The target was the plasmid stabilization system protein ParE from Candidatus Kentron sp. DK.

Target sequence: MMAKLYFTERYKRDLLRIYKTSLRDFGYGTAQKTMRQIRAVEARLREDELIGKTDPEHHSHRFSFVSIRNSQKLFFEKDGDVIYMVTAGHDHRNWKVLLKGLERYTDEQISKSKR

Starting nanobody sequence: EVQLVESGGGLVQPGGSLRLSCAASGRTSSVEVMAWFRQAPGQEREFVAGIFLSDGEKLYADSVRGRFTNSRDNSKNTLYLQMNSLRAEDTAVYYCAAIDVLDSSYDSPDPPKEYWGQGTLVTVSS

All structures and binding outcomes described here were predicted computationally, and none was measured.

## Mutant 1: P109G

The first mutation was P to G at position 109, in the binder's CDR3 (numbered sequentially along the chain). The proline had rested against target R39 and A40. Relative to the starting design, glycine seemed to leave predicted complex formation about the same, and it was not kept.

G109 only grazed target R39 and R46, and a backbone hydrogen bond to R39 passed from binder L102 to D110. The loop may have adjusted enough to offset the missing ring.

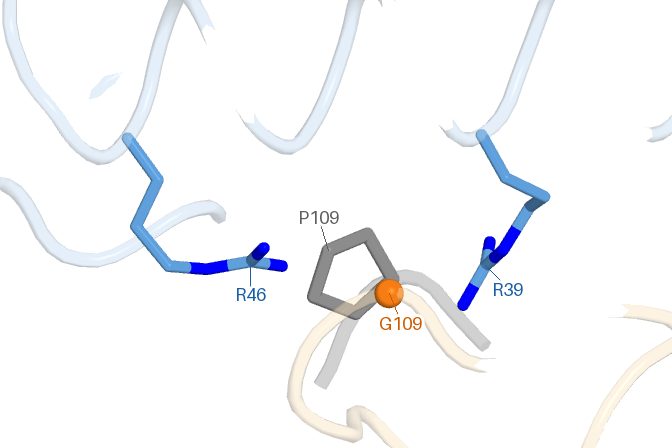
P to G at position 109 near target R39 and R46, with the old binder laid onto the new pose, the old side chain gray, the new residue orange and target residues blue. Throughout, dashed lines are the polar contacts of just the one model drawn; a bond that most other predictions lack is treated as absent in the text.

## Mutant 2: P111L

P to L at position 111 replaced a CDR3 proline that brushed target R36. This mutant was predicted to bind about as well as the starting design, which stayed in place.

Leucine packed against target R36, but a fuller contact with that flexible side chain apparently added little.

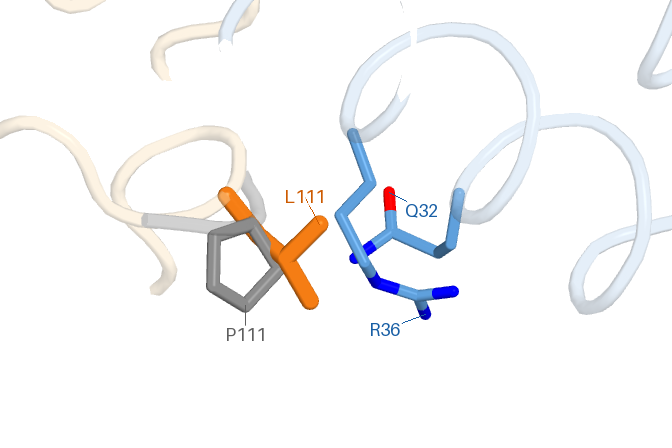
P to L at position 111, with target Q32 and R36.

## Mutant 3: E32D

E to D at position 32 shortened an acidic CDR1 side chain that lay against target L16. The binder's modelled hold was neither tighter nor looser, so glutamate stayed.

Aspartate still reached target L16, suggesting that the extra length was unnecessary. Binder Y106 lost its packing on target F7 and R39 at no evident net cost.

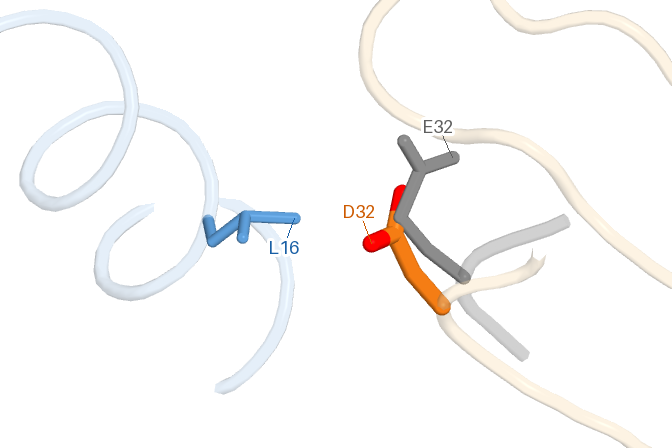
E to D at position 32, beside target L16.

## Mutant 4: I99P

I to P at position 99 altered a CDR3 residue in light contact with target Y19 and Y28. There was reason to expect much weaker binding, and the mutation was dropped.

The mutant could not be placed reliably on the target. Proline restricts the backbone and lacks an amide hydrogen, so it may have distorted the base of CDR3.

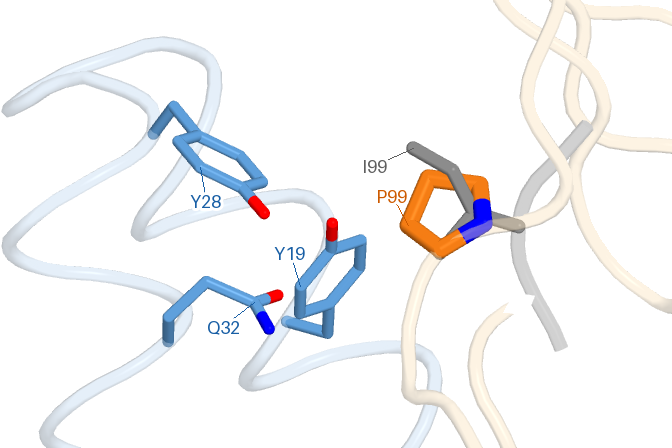
I to P at position 99, with target Y19, Y28 and Q32.

## Mutant 5: L59N

L to N at position 59 put a polar amide in CDR2, where leucine had packed against target L23 and R24. Relative to the starting design, the mutation was predicted to favor complex formation, and this became the best design so far.

Asparagine only skimmed those two residues. Elsewhere, binder F47 gained packing on target Y28, and binder P109 on target L5 and E42. Binder E57 lost its salt bridge to target R24, and binder Y106 left target F7 and R39. The benefit may have come from letting the binder settle differently, more than from any contact made by asparagine.

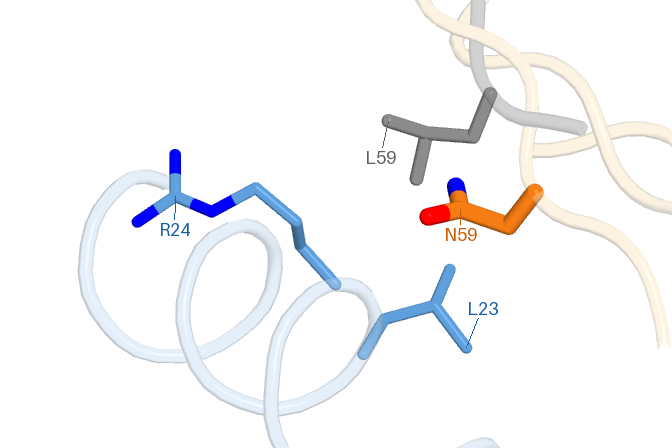
L to N at position 59, with target L23 and R24.

## Mutant 6: P109G with N59

P to G at position 109 was tried again, now alongside N59. Here the proline nestled among target L5, R39, E42, A43 and R46. The mutant was predicted to bind far worse than the best design so far and was set aside.

Glycine kept only a faint contact with target R46, and binder P112 came away from target M35, although binder E57 and Y106 gained packing on target R24 and F7, respectively. The ring probably mattered more than in mutant 1 because it now covered more of the target.

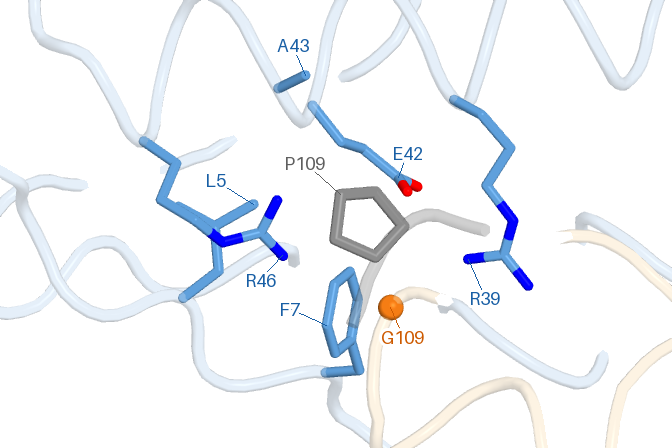
P to G at position 109, with target L5, F7, R39, E42, A43 and R46.

## Mutant 7: D55E

D to E at position 55 lengthened a CDR2 side chain that formed a salt bridge with target K20. The predicted hold on the target was far looser, and aspartate was retained.

No trustworthy model of the complex emerged. Because glutamate preserved the negative charge, the result suggested that the reach or local geometry of aspartate mattered.

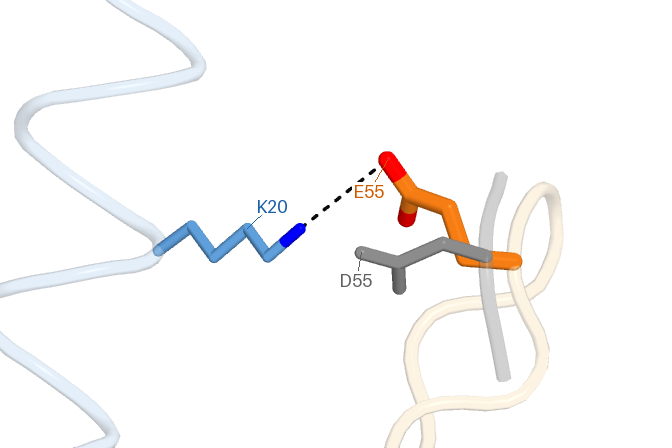
D to E at position 55, beside target K20.

## Mutant 8: D55W

D to W at position 55 exchanged the same partner of target K20 for a large aromatic residue. Binding was expected to be much weaker, and tryptophan was not kept.

The binding arrangement was too uncertain to read contacts from. Tryptophan could not form the salt bridge, and its bulk may also have been hard to accommodate.

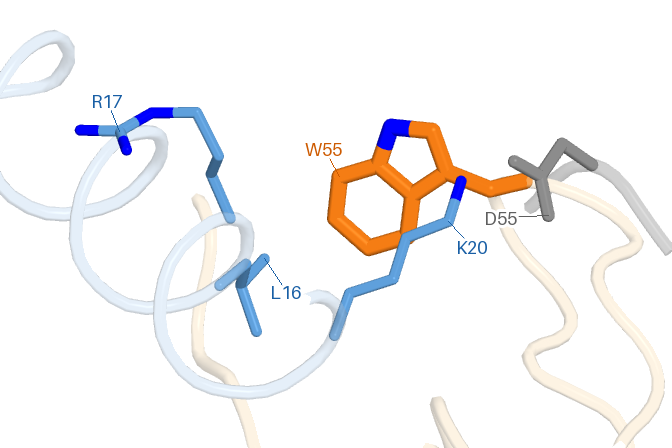
D to W at position 55, laid onto the earlier design's pose, with target L16, R17 and K20.

## Mutant 9: F52Q

F to Q at position 52 removed a CDR2 ring that lay across Y19, K20 and L23 on a target helix. Relative to the best design so far, glutamine was predicted to strongly disfavor complex formation, so phenylalanine stayed.

This mutant had no dependable bound structure. A flexible polar side chain was probably a poor substitute for a flat nonpolar ring on this largely hydrophobic patch.

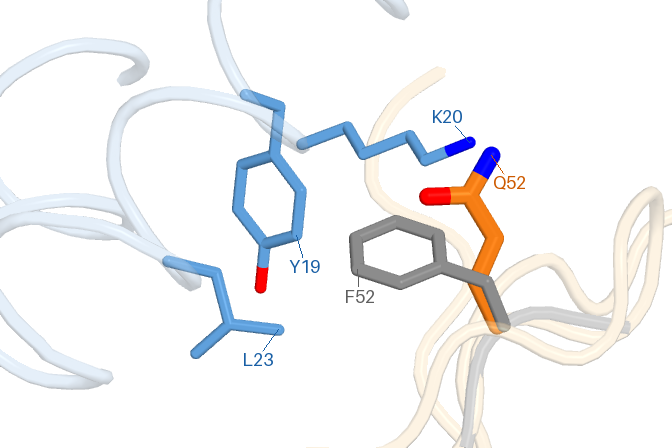
F to Q at position 52, laid onto the earlier design's pose, with target Y19, K20 and L23.

## Mutant 10: P109D

P to D at position 109 introduced a negative charge where proline touched target L5, R39, E42, A43 and R46. The mutant was predicted to bind far worse than the best design so far and was discarded.

Aspartate found no lasting partner, even among the arginines, and the binder shifted. Binder F52 lost target Y19 and L23, and binder P112 lost target M35. A salt bridge from binder E57 to target R24 and packing of binder Y106 on target F7 and L15 did not compensate. As with glycine in this background, losing proline's shape and rigidity was a likely cause.

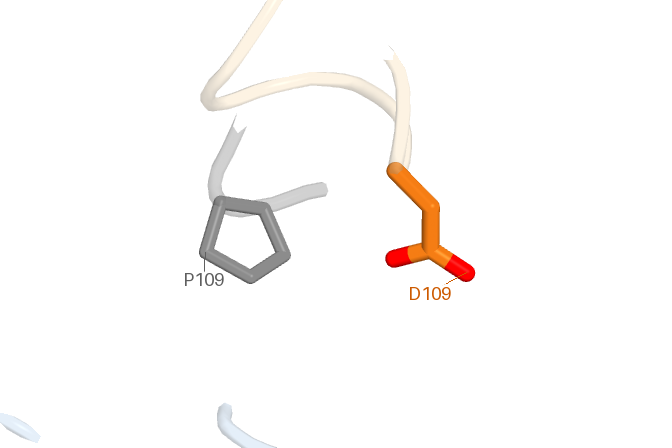
P to D at position 109, with the old binder laid onto the new pose and no target residue near enough to draw.

## Mutant 11: D55L

D to L at position 55 replaced the acid paired with target K20 by a similarly branched but nonpolar residue. The computed hold was much looser, and the mutation was rejected.

Leucine packed on target R13, L16 and R17 instead. Other contacts were reshuffled: binder F37 took over target L23 from binder F52, for example, while binder F47 and I99 lost target Y28. Taken together, the substitutions at position 55 suggested a need for both a negative charge and a short side chain.

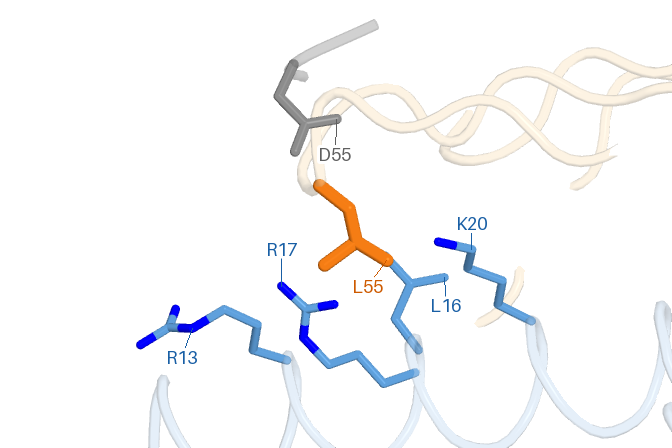
D to L at position 55, with the old binder laid onto the new pose and target R13, L16, R17 and K20 drawn.

## Mutant 12: D107N

D to N at position 107 neutralized a CDR3 residue that had no persistent target contact in the best design so far. There was reason to expect far weaker binding, so aspartate remained.

Asparagine made no stable contact either. Binder V33 gained packing on target Y19, but binder P109 lost target L5, E42 and A43. D107 may have helped indirectly, by positioning the loop that carried P109.

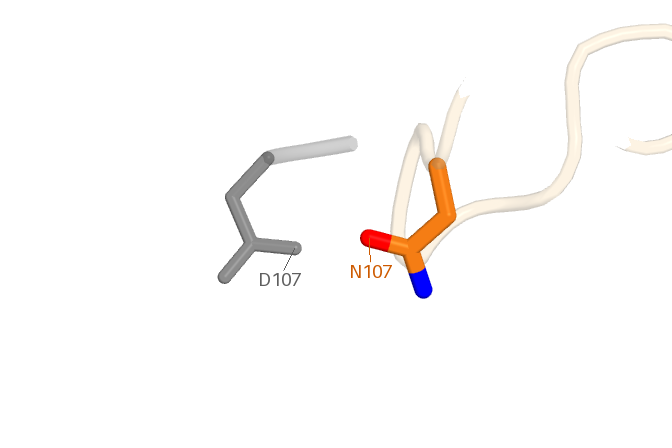
D to N at position 107, with the old binder laid onto the new pose and no target residue near enough to draw.

## Mutant 13: E57D

E to D at position 57 shortened a CDR2 residue that both packed against target K20 and formed a salt bridge with it. In the prediction, this strongly disfavored complex formation relative to the best design so far, and it was not adopted.

Aspartate kept both interactions, so the local contacts did not explain the result. Farther away, binder Y106 gained target F7 while binder P109 lost target A43 and R46, perhaps because the shorter link changed how the binder sat.

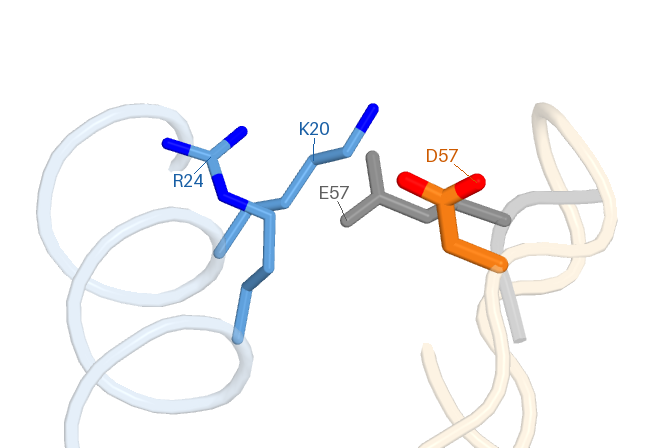
E to D at position 57, with target K20 and R24.

## Mutant 14: V101T

V to T at position 101 swapped a methyl group for a hydroxyl in CDR3, where valine sat against target L16, Y19 and M35. The mutant was predicted to bind much worse than the best design so far, and valine was kept.

The modelling gave no reliable placement. Threonine is nearly the same shape as valine, so the likely problem was burying a polar group in nonpolar surroundings.

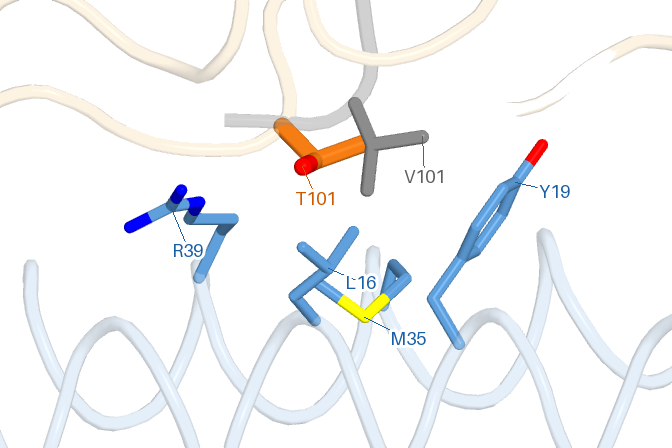
V to T at position 101, with target L16, Y19, M35 and R39.

## Mutant 15: V33L

V to L at position 33 enlarged a CDR1 residue that only just reached target Y19. The modelled hold on the target was tighter, and this mutant, carrying L33 and N59, became the best design so far.

Leucine packed against both target Y19 and L23. Its longer reach probably filled space over this hydrophobic patch, outweighing the packing lost between binder E57 and target K20, and between binder V101 and L102 and target L16.

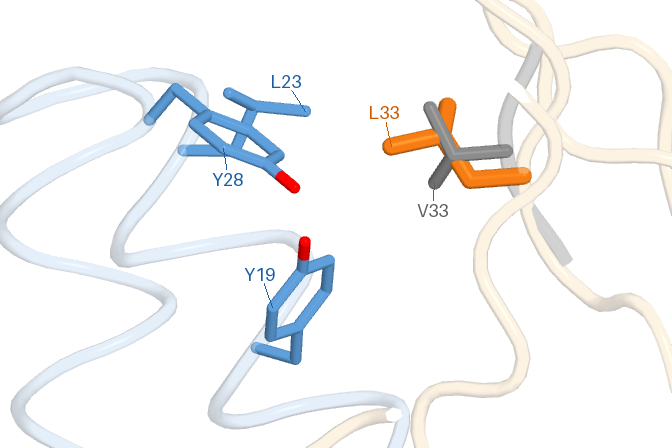
V to L at position 33, with target Y19, L23 and Y28.

## Mutant 16: P109G with L33 and N59

P to G at position 109 was tested in this new background, where proline packed only against target A43. Binding was expected to be neither stronger nor weaker, and proline stayed.

Glycine lightly touched target R39, while binder V101 and L102 regained target L16. This fitted mutants 1 and 6: removing the proline appeared costly only when it was broadly engaged.

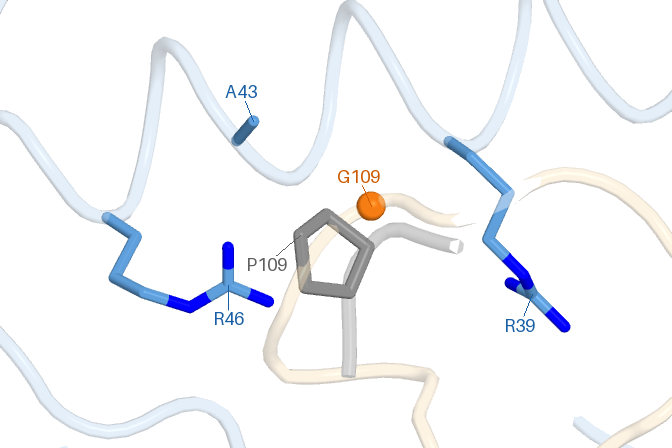
P to G at position 109, with target R39, A43 and R46.

## Mutant 17: D103N

D to N at position 103 removed the charge from a CDR3 residue with no consistent target contact. Relative to the best design so far, the mutation was predicted to favor complex formation, and it was kept.

Asparagine also lacked a steady partner, but binder V101 gained packing on target L16, binder S104 on target F7, and binder P109 on target R46. With no direct contact to explain the gain, a better-seated CDR3 was a plausible cause.

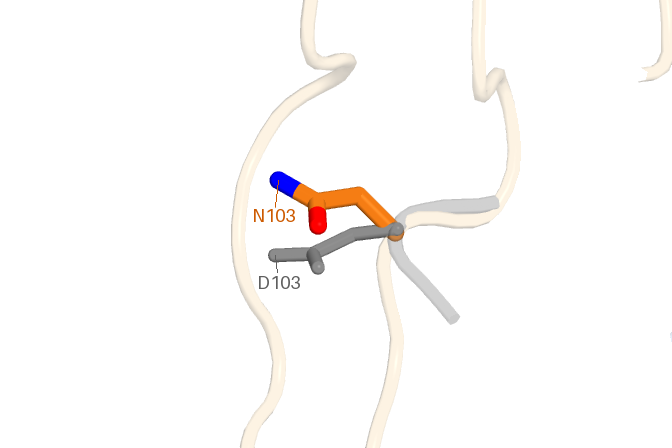
D to N at position 103, with no target residue near enough to draw.

## What the predictions favored

The best design overall combined L to N at position 59, V to L at position 33 and D to N at position 103. It was predicted to bind far better than the starting nanobody, with a confidently modelled interface.

Final sequence: EVQLVESGGGLVQPGGSLRLSCAASGRTSSVELMAWFRQAPGQEREFVAGIFLSDGEKNYADSVRGRFTNSRDNSKNTLYLQMNSLRAEDTAVYYCAAIDVLNSSYDSPDPPKEYWGQGTLVTVSS

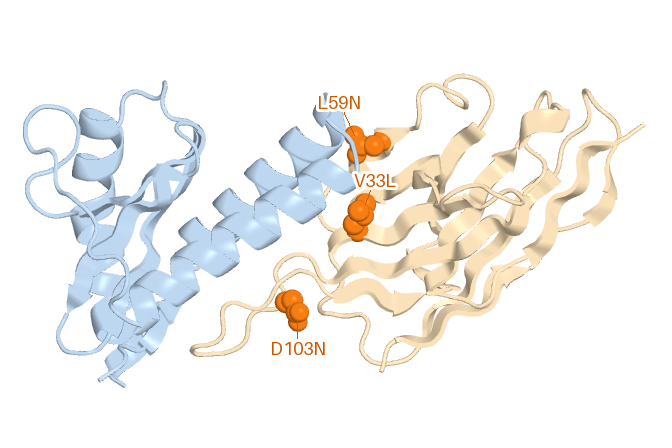
The whole final complex, with the target pale blue, the binder pale orange and side chains that differ from the start as orange spheres.

The predictions favored nonpolar cover for the target's helical surface around L16, Y19, L23, Y28 and M35. On the binder, that meant leucine at 33, an aromatic ring at 52 and valine at 101, with F37, F47 and I99 against target Y28. Beside this patch, they favored a short acid at binder position 55 to pair with target K20, glutamate over aspartate at 57, and asparagine over leucine at 59.

In CDR3, they favored a neutral amide at 103 but aspartate at 107, which in the final model contacted target K4, L5 and R46. Binder P109 again lay among target L5, R39, E42, A43 and R46. Backbone hydrogen bonds from binder L102 and D110 to target R39, and hydrogen bonds from binder E114 to target Y28 and Q32, also linked the loop to the target, though those positions were never mutated.

The changes to avoid, by these predictions, were polar replacements at binder positions 52 and 101, proline at 99, a longer or uncharged residue at 55, a shorter acid at 57, loss of the charge at 107, and replacement of P109 wherever its ring was extensively packed.